The target was a bacterial thioredoxin, a small redox protein. The binding site covered its exposed Trp-Cys-Pro-Pro-Cys motif, the neighbouring loops and a patch of acidic residues. The binder was an antibody Fv.

Target sequence: MVIKITSVEQFDELINKNKVLVDFYADWCPPCRMIAPILEDVAKEVNNGVVIAKVDVDAHGSIAGRYNIFSIPTMILFEKGKEVRKQVGILPKDRLIAFIG

Starting binder: VH: DVQLQESGPSLVKPSQTLSLTCSVTGDSITGGFWSWIRKFPGNRLEYMGYVYNEDITVYNPSLKSRISITRDTSKNQYYLDLNSVTTEDTATYYCANAMLQYWGQGTLVTVSA VL: DIVLTQSPATLSVTPGNSVSLSCRASQSIKKKLHWYQQKSHESPRLLIKANGSRASGIPSRFSGSGSGTDFTLSINSVETEDFGMYFCQQRSIKTFTFGGGTKLEIK

The two are predicted to dock like this:
Amino acid sequence: MVIKITSVEQFDELINKNKVLVDFYADWCPPCRMIAPILEDVAKEVNNGVVIAKVDVDAHGSIAGRYNIFSIPTMILFEKGKEVRKQVGILPKDRLIAFIG
Amino acid sequence: DVQLQESGPSLVKPSQTLSLTCSVTGDSITGGFWSWIRKFPGNRLEYMGYVYNEDITVYNPSLKSRISITRDTSKNQYYLDLNSVTTEDTATYYCANAMLQYWGQGTLVTVSA
Amino acid sequence: DIVLTQSPATLSVTPGNSVSLSCRASQSIKKKLHWYQQKSHESPRLLIKANGSRASGIPSRFSGSGSGTDFTLSINSVETEDFGMYFCQQRSIKTFTFGGGTKLEIK
Repeated sequence: MVIKITSVEQFDELINKNKVLVDFYADWCPPCRMIAPILEDVAKEVNNGVVIAKVDVDAHGSIAGRYNIFSIPTMILFEKGKEVRKQVGILPKDRLIAFIG
Repeated sequence: DVQLQESGPSLVKPSQTLSLTCSVTGDSITGGFWSWIRKFPGNRLEYMGYVYNEDITVYNPSLKSRISITRDTSKNQYYLDLNSVTTEDTATYYCANAMLQYWGQGTLVTVSA
Repeated sequence: DIVLTQSPATLSVTPGNSVSLSCRASQSIKKKLHWYQQKSHESPRLLIKANGSRASGIPSRFSGSGSGTDFTLSINSVETEDFGMYFCQQRSIKTFTFGGGTKLEIK
């Protein structure tokens, strides 16, 4: 299940307590819509304590600004509250699973 | 960081095709959205459209029959083609990323007989 | 299509005073309105992101507010470098549209 971020406080709690893959997106972004089902599939397969979340950059400009999100979709892997890896653009499912590590 | 620069003719005759290039440096254009915007002499801005790849483009409906936005990732460039121009297409043309944070300097294109 | 109507078209102000610029949408866009500044001979610059947050490097005297159809850009204590054009913008699946602009000029 992909968690839709609804507040900065929720976002901060998630990334500090979990290994989190965060998808930065917007509603107007066609490739963001293309990756959405892929992320749901990945969320079903990663059962080892990895959380999948998404952030609407038009609703949470402060979060997007914090991580310099200039293009979408962008995925960031967080561990212990810190950005570990960043991927701009879509990936096929197998590459996305490998990105998570 | 990311820099955009427009290039192309400054004068185009009516009924011809206006063709512009945006050169992007500081990052790859692959995986991003790349826009064209124009500003008319009366200071009105018009969003023209964006390209993501060969299958995904979005155009302003008012321009849909005349506009093409394409890219060449090997040159890290994207392009505007606007067909059948009239004097009403005289404007300053800007390239920008789709989140409109990085803009080129703009290039004035005059459509005149 | 979503039409954005900006008012006033021109706003004359003495530096040091505060101003409010209006943008009205023809239908609800929730909080998804962006503000841009364009000074003479420069490219547009993003000021305010959709949720009312300032873009990087934008002074705290700029703020955005509003929701639904009525939005306001406020400039507290206008400085001489603030004169120029201000545009609002919305982003929808079909297209992005700009308002007609407000010219902020010295009184």

All structures and outcomes here came from computational prediction, not from experiment. Residues were numbered sequentially along each chain, with H: and L: marking the binder's heavy and light chains and target residues left unprefixed.

In the starting model, H:Phe33, H:Tyr50, H:Tyr52 and H:Ile56 gathered around Pro30 and Pro31. CDR-H3 lay against Phe70 and shared Trp28 with CDR-L3, while L:Lys32 and L:Arg91 paired with the acidic patch of Asp27, Asp56 and Asp58. Each mutant was built on the running best and compared with it.

With H:Gly31→Asn/H:Ile56→Leu, the binder was predicted to grip the target better. In CDR-H1, the glycine had only grazed the target, whereas H:Asn31 made a backbone hydrogen bond with Ser71 and packed against Val88. In CDR-H2, leucine covered Pro30 and Pro31 as isoleucine had. The new CDR-H1 contacts may have helped, although the two effects could not be separated. This mutant became the running best.

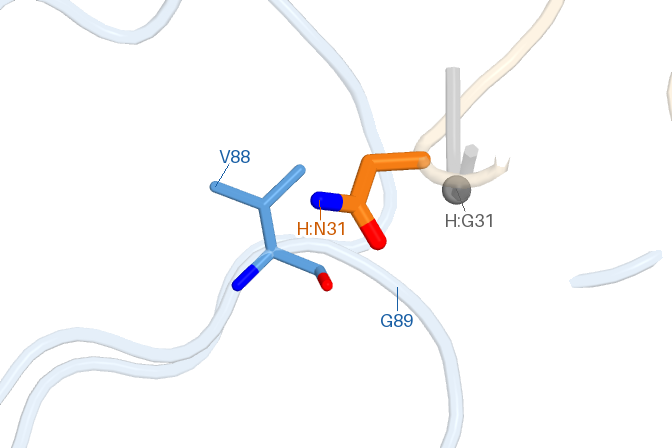
H:Gly31→Asn near Val88 and Gly89, with the old side chain in gray, the new one in orange and target residues in blue. Throughout, dashed lines are the polar contacts of just the one model drawn; the discussion ignores those that don't recur across predictions.

For the L:Ser53→Ile/L:Ile93→Thr mutant, the predicted affinity declined sharply, and the binder could not be placed with confidence. L:Ser53 had skimmed Gly61 and Ser62, and L:Ile93 had rested against Trp28, Pro30 and Arg33. Threonine may have offered too little nonpolar surface there, or isoleucine may have crowded the helix at Gly61. Neither was kept.

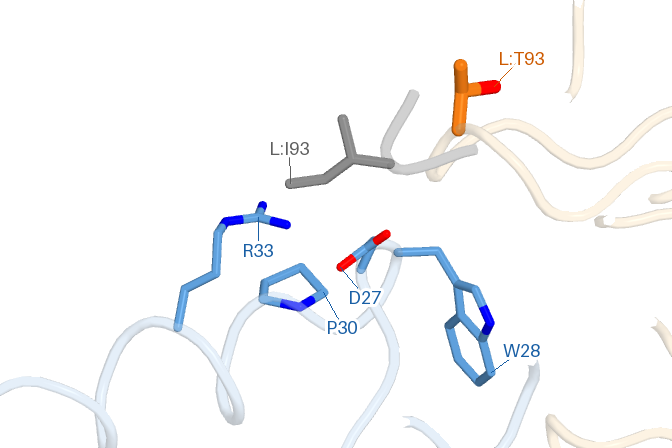
L:Ile93→Thr with Asp27, Trp28, Pro30 and Arg33.

H:Tyr50→Arg/L:Asn51→Ser, compared with the running best, produced looser predicted binding. H:Arg50, like the tyrosine in the running best, only brushed Trp28 and Pro30, which offered its charge no partner. The shorter L:Ser51 lost the asparagine's packing and hydrogen bond to the Ala59 backbone, and H:Phe33 came away from Cys29, Pro30 and Pro31. These losses apparently outweighed gains elsewhere, and the pair was dropped.

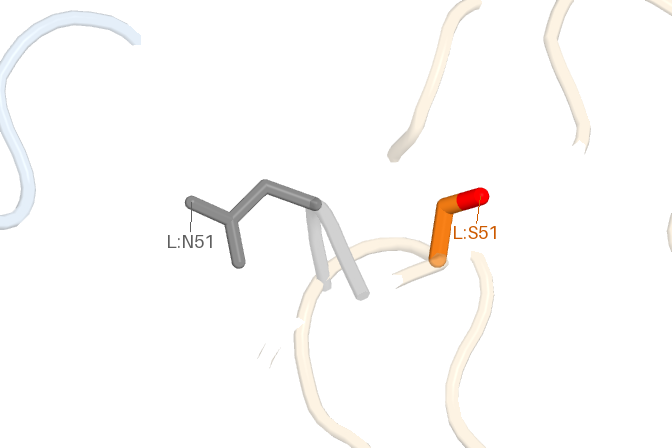
L:Asn51→Ser, with the old binder laid onto the new pose and no target residue close enough to draw.

With H:Phe33→Gly/L:Ser53→Pro, the modelled grip on the target strengthened. Glycine gave up the ring's packing on Cys29, Pro30 and Pro31, but H:Leu56 now reached Met34, H:Val58 met Pro30 and H:Met99 met Ser71. In CDR-L2, proline turned a glancing contact with Gly61 and Ser62 into packing, although L:Lys49 lost Gly61. Removing the ring may have let the surrounding loops settle more favorably. Both substitutions were carried forward.

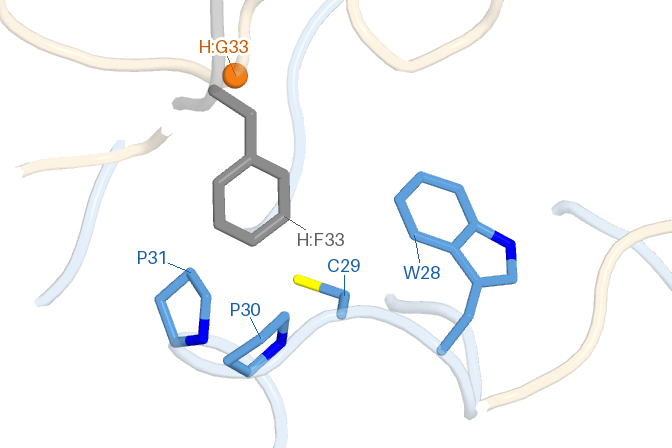
H:Phe33→Gly with Trp28, Cys29, Pro30 and Pro31.

For H:Leu56→Met/H:Asn97→Tyr, the computed affinity declined. Methionine kept leucine's contacts with Pro31 and Met34 and added Pro30. In CDR-H3, however, tyrosine lost the asparagine's hydrogen bond to the Phe70 backbone and merely grazed Ser71, while H:Ala98 left Trp28 and H:Met99 left Val57 and Ser71. The disturbance of CDR-H3 seemed the likelier cause, and the running best was retained.

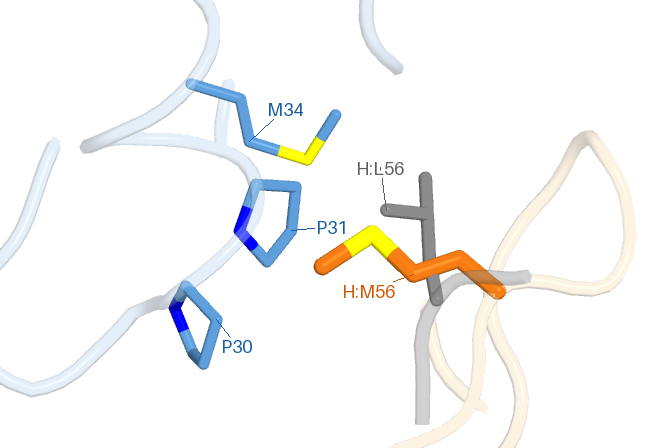
H:Leu56→Met with Pro30, Pro31 and Met34, the old binder laid onto the new pose.

H:Leu56→Phe/L:Arg91→Leu produced much looser predicted binding than the running best, with no reliable docking. L:Arg91 had both packed on Trp28 and formed a salt bridge with Asp58, and leucine could supply only nonpolar contact. A rigid phenyl ring may also have fitted poorly against Pro31 and Met34. The mutant was discarded without either cause being isolated.

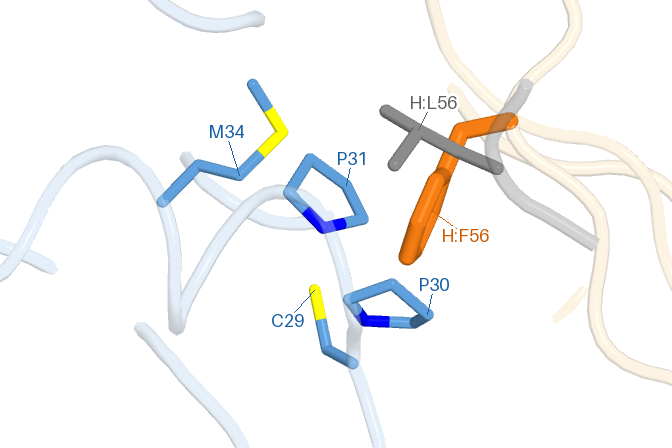
H:Leu56→Phe with Cys29, Pro30, Pro31 and Met34, the mutant laid onto the earlier design's pose.

With H:Gly32→Thr, the binder was expected to hold the target more tightly. Glycine had lain at the edge of contact with Ser71, and threonine, which carries a hydroxyl on a short side chain, formed a hydrogen bond to it. H:Tyr52 also gained packing on Ile90. These gains apparently outweighed the loss of the L:Arg91–Asp58 salt bridge and of the contact between H:Met99 and Val57. This mutant became the running best.

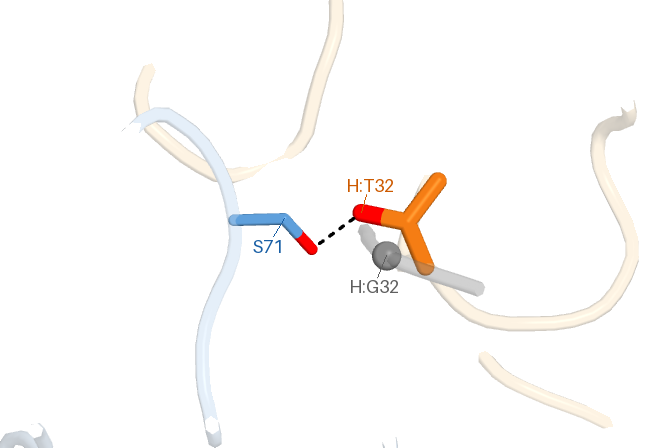
H:Gly32→Thr beside Ser71.

For H:Leu100→Arg, the predicted affinity fell steeply. Neither side chain made lasting contact with the target, and the L:Arg91–Asp58 salt bridge even returned, so the contacts did not explain the result. A charge here may have disturbed the base of CDR-H3. Leucine was kept.

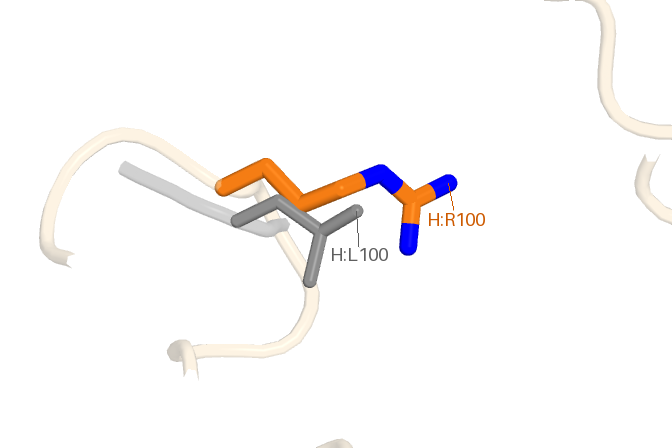
H:Leu100→Arg, with no target residue close enough to draw.

H:Gly33→Phe, set against the running best, gave far weaker computed binding. Where glycine had no stable contact, the restored ring packed on Cys29, Pro30, Pro31 and Ile72, while H:Met99 lost Ser71. This single reversion supported glycine in the current background and suggested that bulk here compromised the overall fit despite adding contacts. It was not adopted.

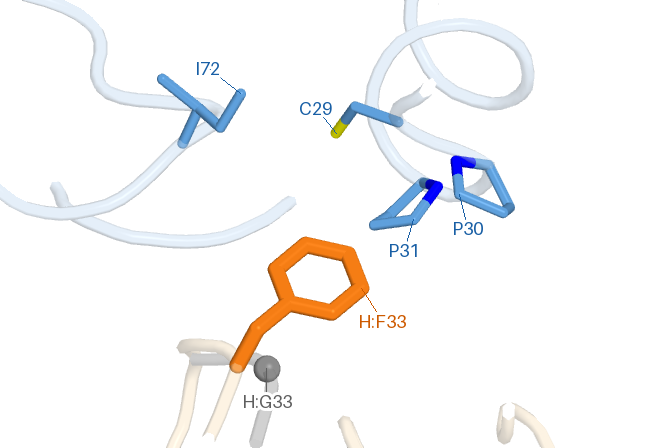
H:Gly33→Phe with Cys29, Pro30, Pro31 and Ile72.

With L:Ser92→Tyr, the binder was predicted to grip the target much worse. In CDR-L3, serine had lightly touched Trp28, and tyrosine only skimmed Asp27. The large ring thus gained no useful packing, although so small a change in contacts did not account for the size of the drop. Serine was retained.

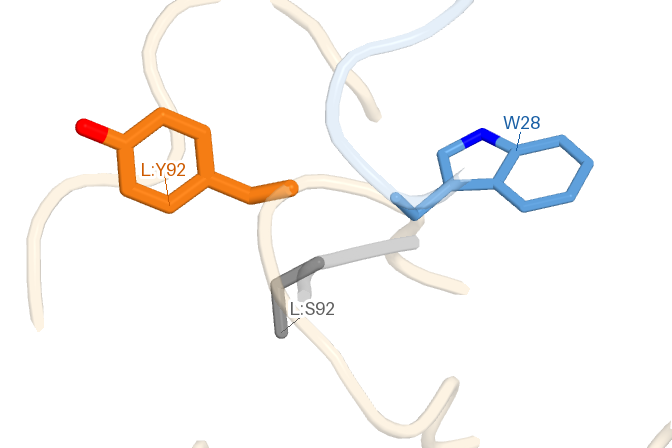
L:Ser92→Tyr beside Trp28.

For H:Met99→Leu/L:Ser92→Tyr, the modelled affinity declined. Leucine reproduced methionine's packing on Trp28, Phe70, Ser71 and Ile72, and L:Tyr92 had no lasting contact. L:Arg91 shifted from Trp28 to Asp58, while L:Lys94 met Trp28. The drop was smaller than with L:Ser92→Tyr alone, which pointed to the tyrosine as the liability and suggested that leucine was tolerated. Neither was carried forward.

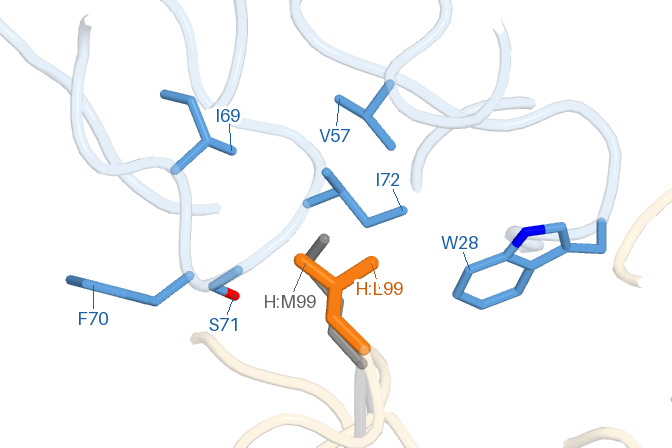
H:Met99→Leu with Trp28, Val57, Ile69, Phe70, Ser71 and Ile72.

H:Gly33→Phe/H:Asn53→Asp produced far looser predicted binding than the running best. The ring filled the space left by glycine and lay against Trp28 through Pro31, but H:Tyr52 lost both its packing and its hydrogen bond at Ile90, and H:Leu56 lost Met34. Neither residue at H:53 engaged the target. Phenylalanine alone had been enough for a large drop, so the aspartate's effect remained unclear. The pair was dropped.

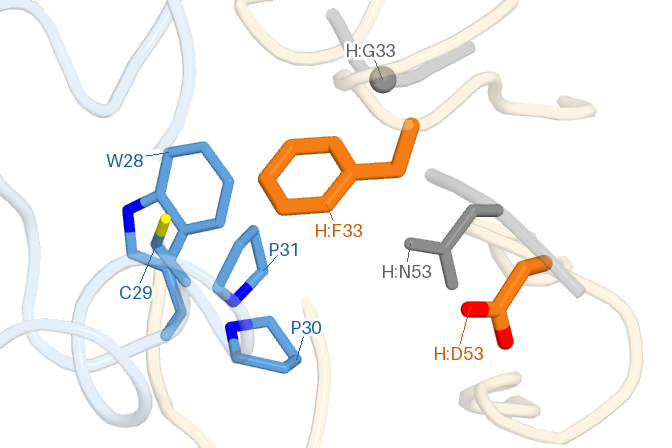
H:Gly33→Phe/H:Asn53→Asp with Trp28, Cys29, Pro30 and Pro31.

With H:Tyr52→Lys/H:Leu56→Gly, the computed grip was much weaker, and no dependable binding arrangement emerged. H:Tyr52 had packed on Pro31 and Ile90 and hydrogen-bonded to the Ile90 backbone, while H:Leu56 had covered Pro30, Pro31 and Met34. A flexible, charged chain and a residue with no side chain probably stripped much of the cover from this nonpolar patch. The running best was unchanged.

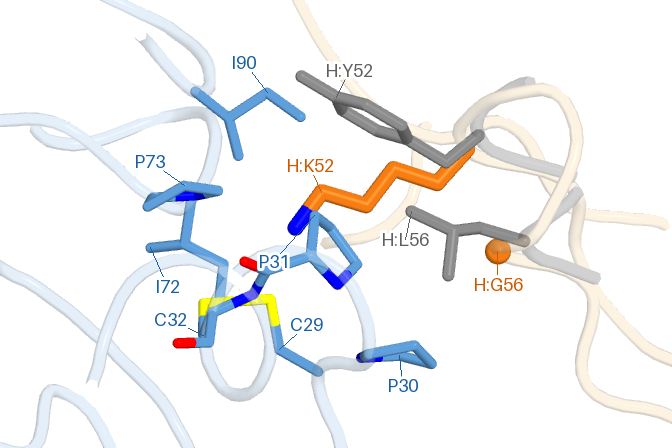
H:Tyr52→Lys/H:Leu56→Gly with Cys29 through Cys32, Ile72, Pro73 and Ile90, the mutant laid onto the earlier design's pose.

For H:Thr32→Asp/H:Leu56→Pro, the expected affinity decreased. Aspartate packed against Ser71 without threonine's hydrogen bond, and proline held none of leucine's contacts with Pro30, Pro31 and Met34. H:Tyr52 moved from Ile90 toward Trp28 and Pro30, and H:Val58 lost Pro30. Either substitution could have contributed, and neither was kept.

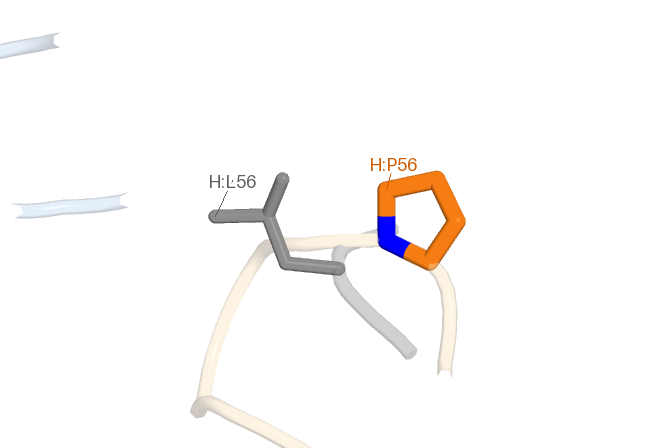
H:Leu56→Pro, with the old binder laid onto the new pose and no target residue close enough to draw.

H:Leu56→Glu, relative to the running best, produced much looser modelled binding. Glutamate kept Pro30 but lost Pro31 and Met34, and the hydrogen bonds from H:Thr32 to Ser71 and from H:Tyr52 to Ile90 also disappeared. As a single substitution, it suggested that this nonpolar surface accommodated a carboxylate poorly and that leucine helped position its neighbours. Leucine stayed.

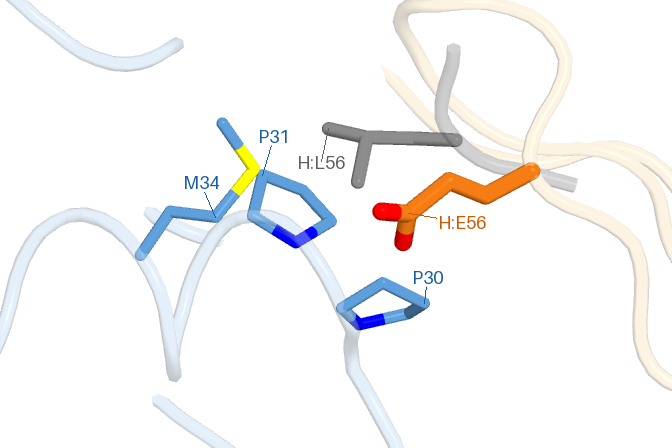
H:Leu56→Glu with Pro30, Pro31 and Met34.

With L:Arg91→His/L:Phe96→Glu, the predicted grip weakened greatly, and the binder's position was left uncertain. Both original side chains had packed on Trp28. Histidine lacked arginine's reach, and glutamate replaced an aromatic partner with a negative charge on the side of the site that already carried Asp58. Either change could have disrupted the enclosure of Trp28, and both were discarded.

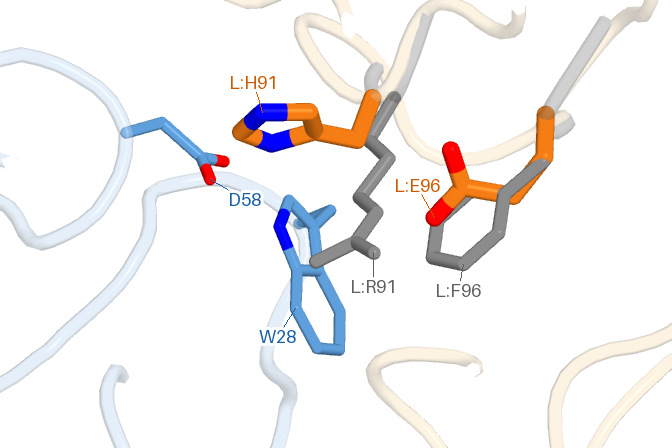
L:Arg91→His/L:Phe96→Glu with Trp28 and Asp58, the mutant laid onto the earlier design's pose.

For H:Asn31→Ser/H:Leu56→Ile, the computed affinity declined. H:Asn31 by now only grazed Ser71, Val88 and Gly89, and serine did much the same, without Gly89. Isoleucine matched leucine's contacts with Pro30, Pro31 and Met34. The clearest change lay elsewhere, in the loss of the hydrogen bond from H:Asn97 to the Phe70 backbone, which could not be assigned to either substitution. The pair was not kept.

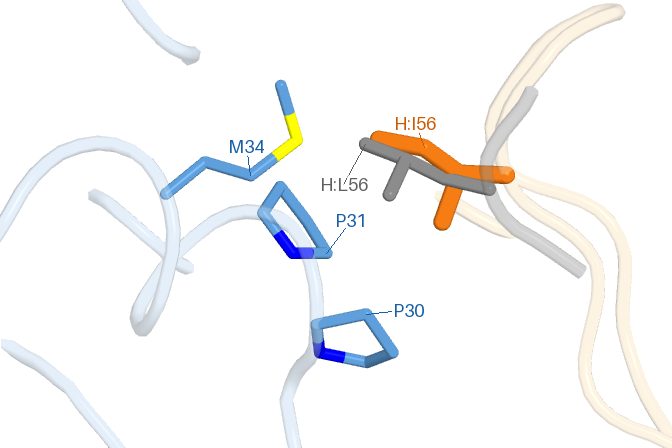
H:Leu56→Ile with Pro30, Pro31 and Met34.

The best design overall carried H:Gly31→Asn/H:Gly32→Thr/H:Phe33→Gly/H:Ile56→Leu/L:Ser53→Pro. It was predicted to bind far better than the starting Fv, and its interface was modelled with moderate confidence.

Final binder: VH: DVQLQESGPSLVKPSQTLSLTCSVTGDSITNTGWSWIRKFPGNRLEYMGYVYNEDLTVYNPSLKSRISITRDTSKNQYYLDLNSVTTEDTATYYCANAMLQYWGQGTLVTVSA VL: DIVLTQSPATLSVTPGNSVSLSCRASQSIKKKLHWYQQKSHESPRLLIKANGPRASGIPSRFSGSGSGTDFTLSINSVETEDFGMYFCQQRSIKTFTFGGGTKLEIK

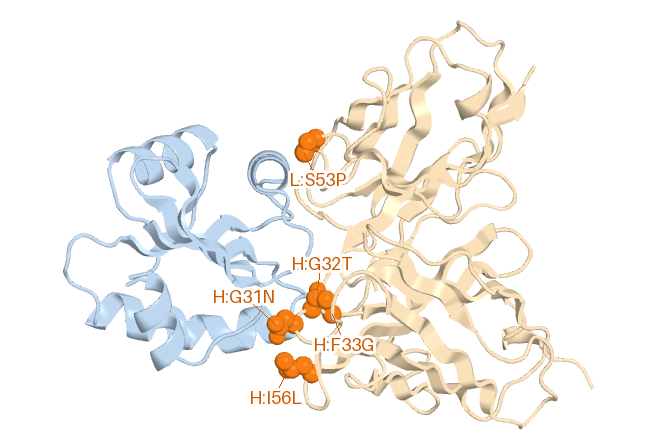
The final complex, with the target in pale blue, the binder in pale orange and side chains that differ from the start as orange spheres.

Taken together, the predictions favored nonpolar cover for Pro30, Pro31 and Met34, centred on leucine at H:56 and supported by H:Tyr50, H:Val58 and H:Tyr52, which also reached Ile90. In CDR-H1, they favored a short hydrogen-bonding threonine at H:32 for Ser71 and glycine at H:33. In CDR-H3, the preferred designs kept H:Asn97 bonded to the Phe70 backbone, H:Gln101 and H:Tyr102 against that residue, and an aliphatic side chain at H:99 spanning Trp28 and Phe70 through Ile72. The light chain contributed L:Arg91 and L:Phe96 around Trp28, a positive L:Lys32 for Asp27 and Asp56, and a compact L:Pro53 against Gly61 and Ser62. Several of these residues were never varied alone, so their roles remained inferences.

The clearest features to avoid, each isolated by a single substitution, were an aromatic ring at H:33 or L:92, glutamate at H:56 and arginine at H:100. Neither added packing nor a restored Asp58 salt bridge guaranteed better predicted binding. The models instead appeared to favor a close overall fit, with nonpolar side chains on the target's tryptophan and prolines and well-placed hydrogen bonds along its neighbouring loops.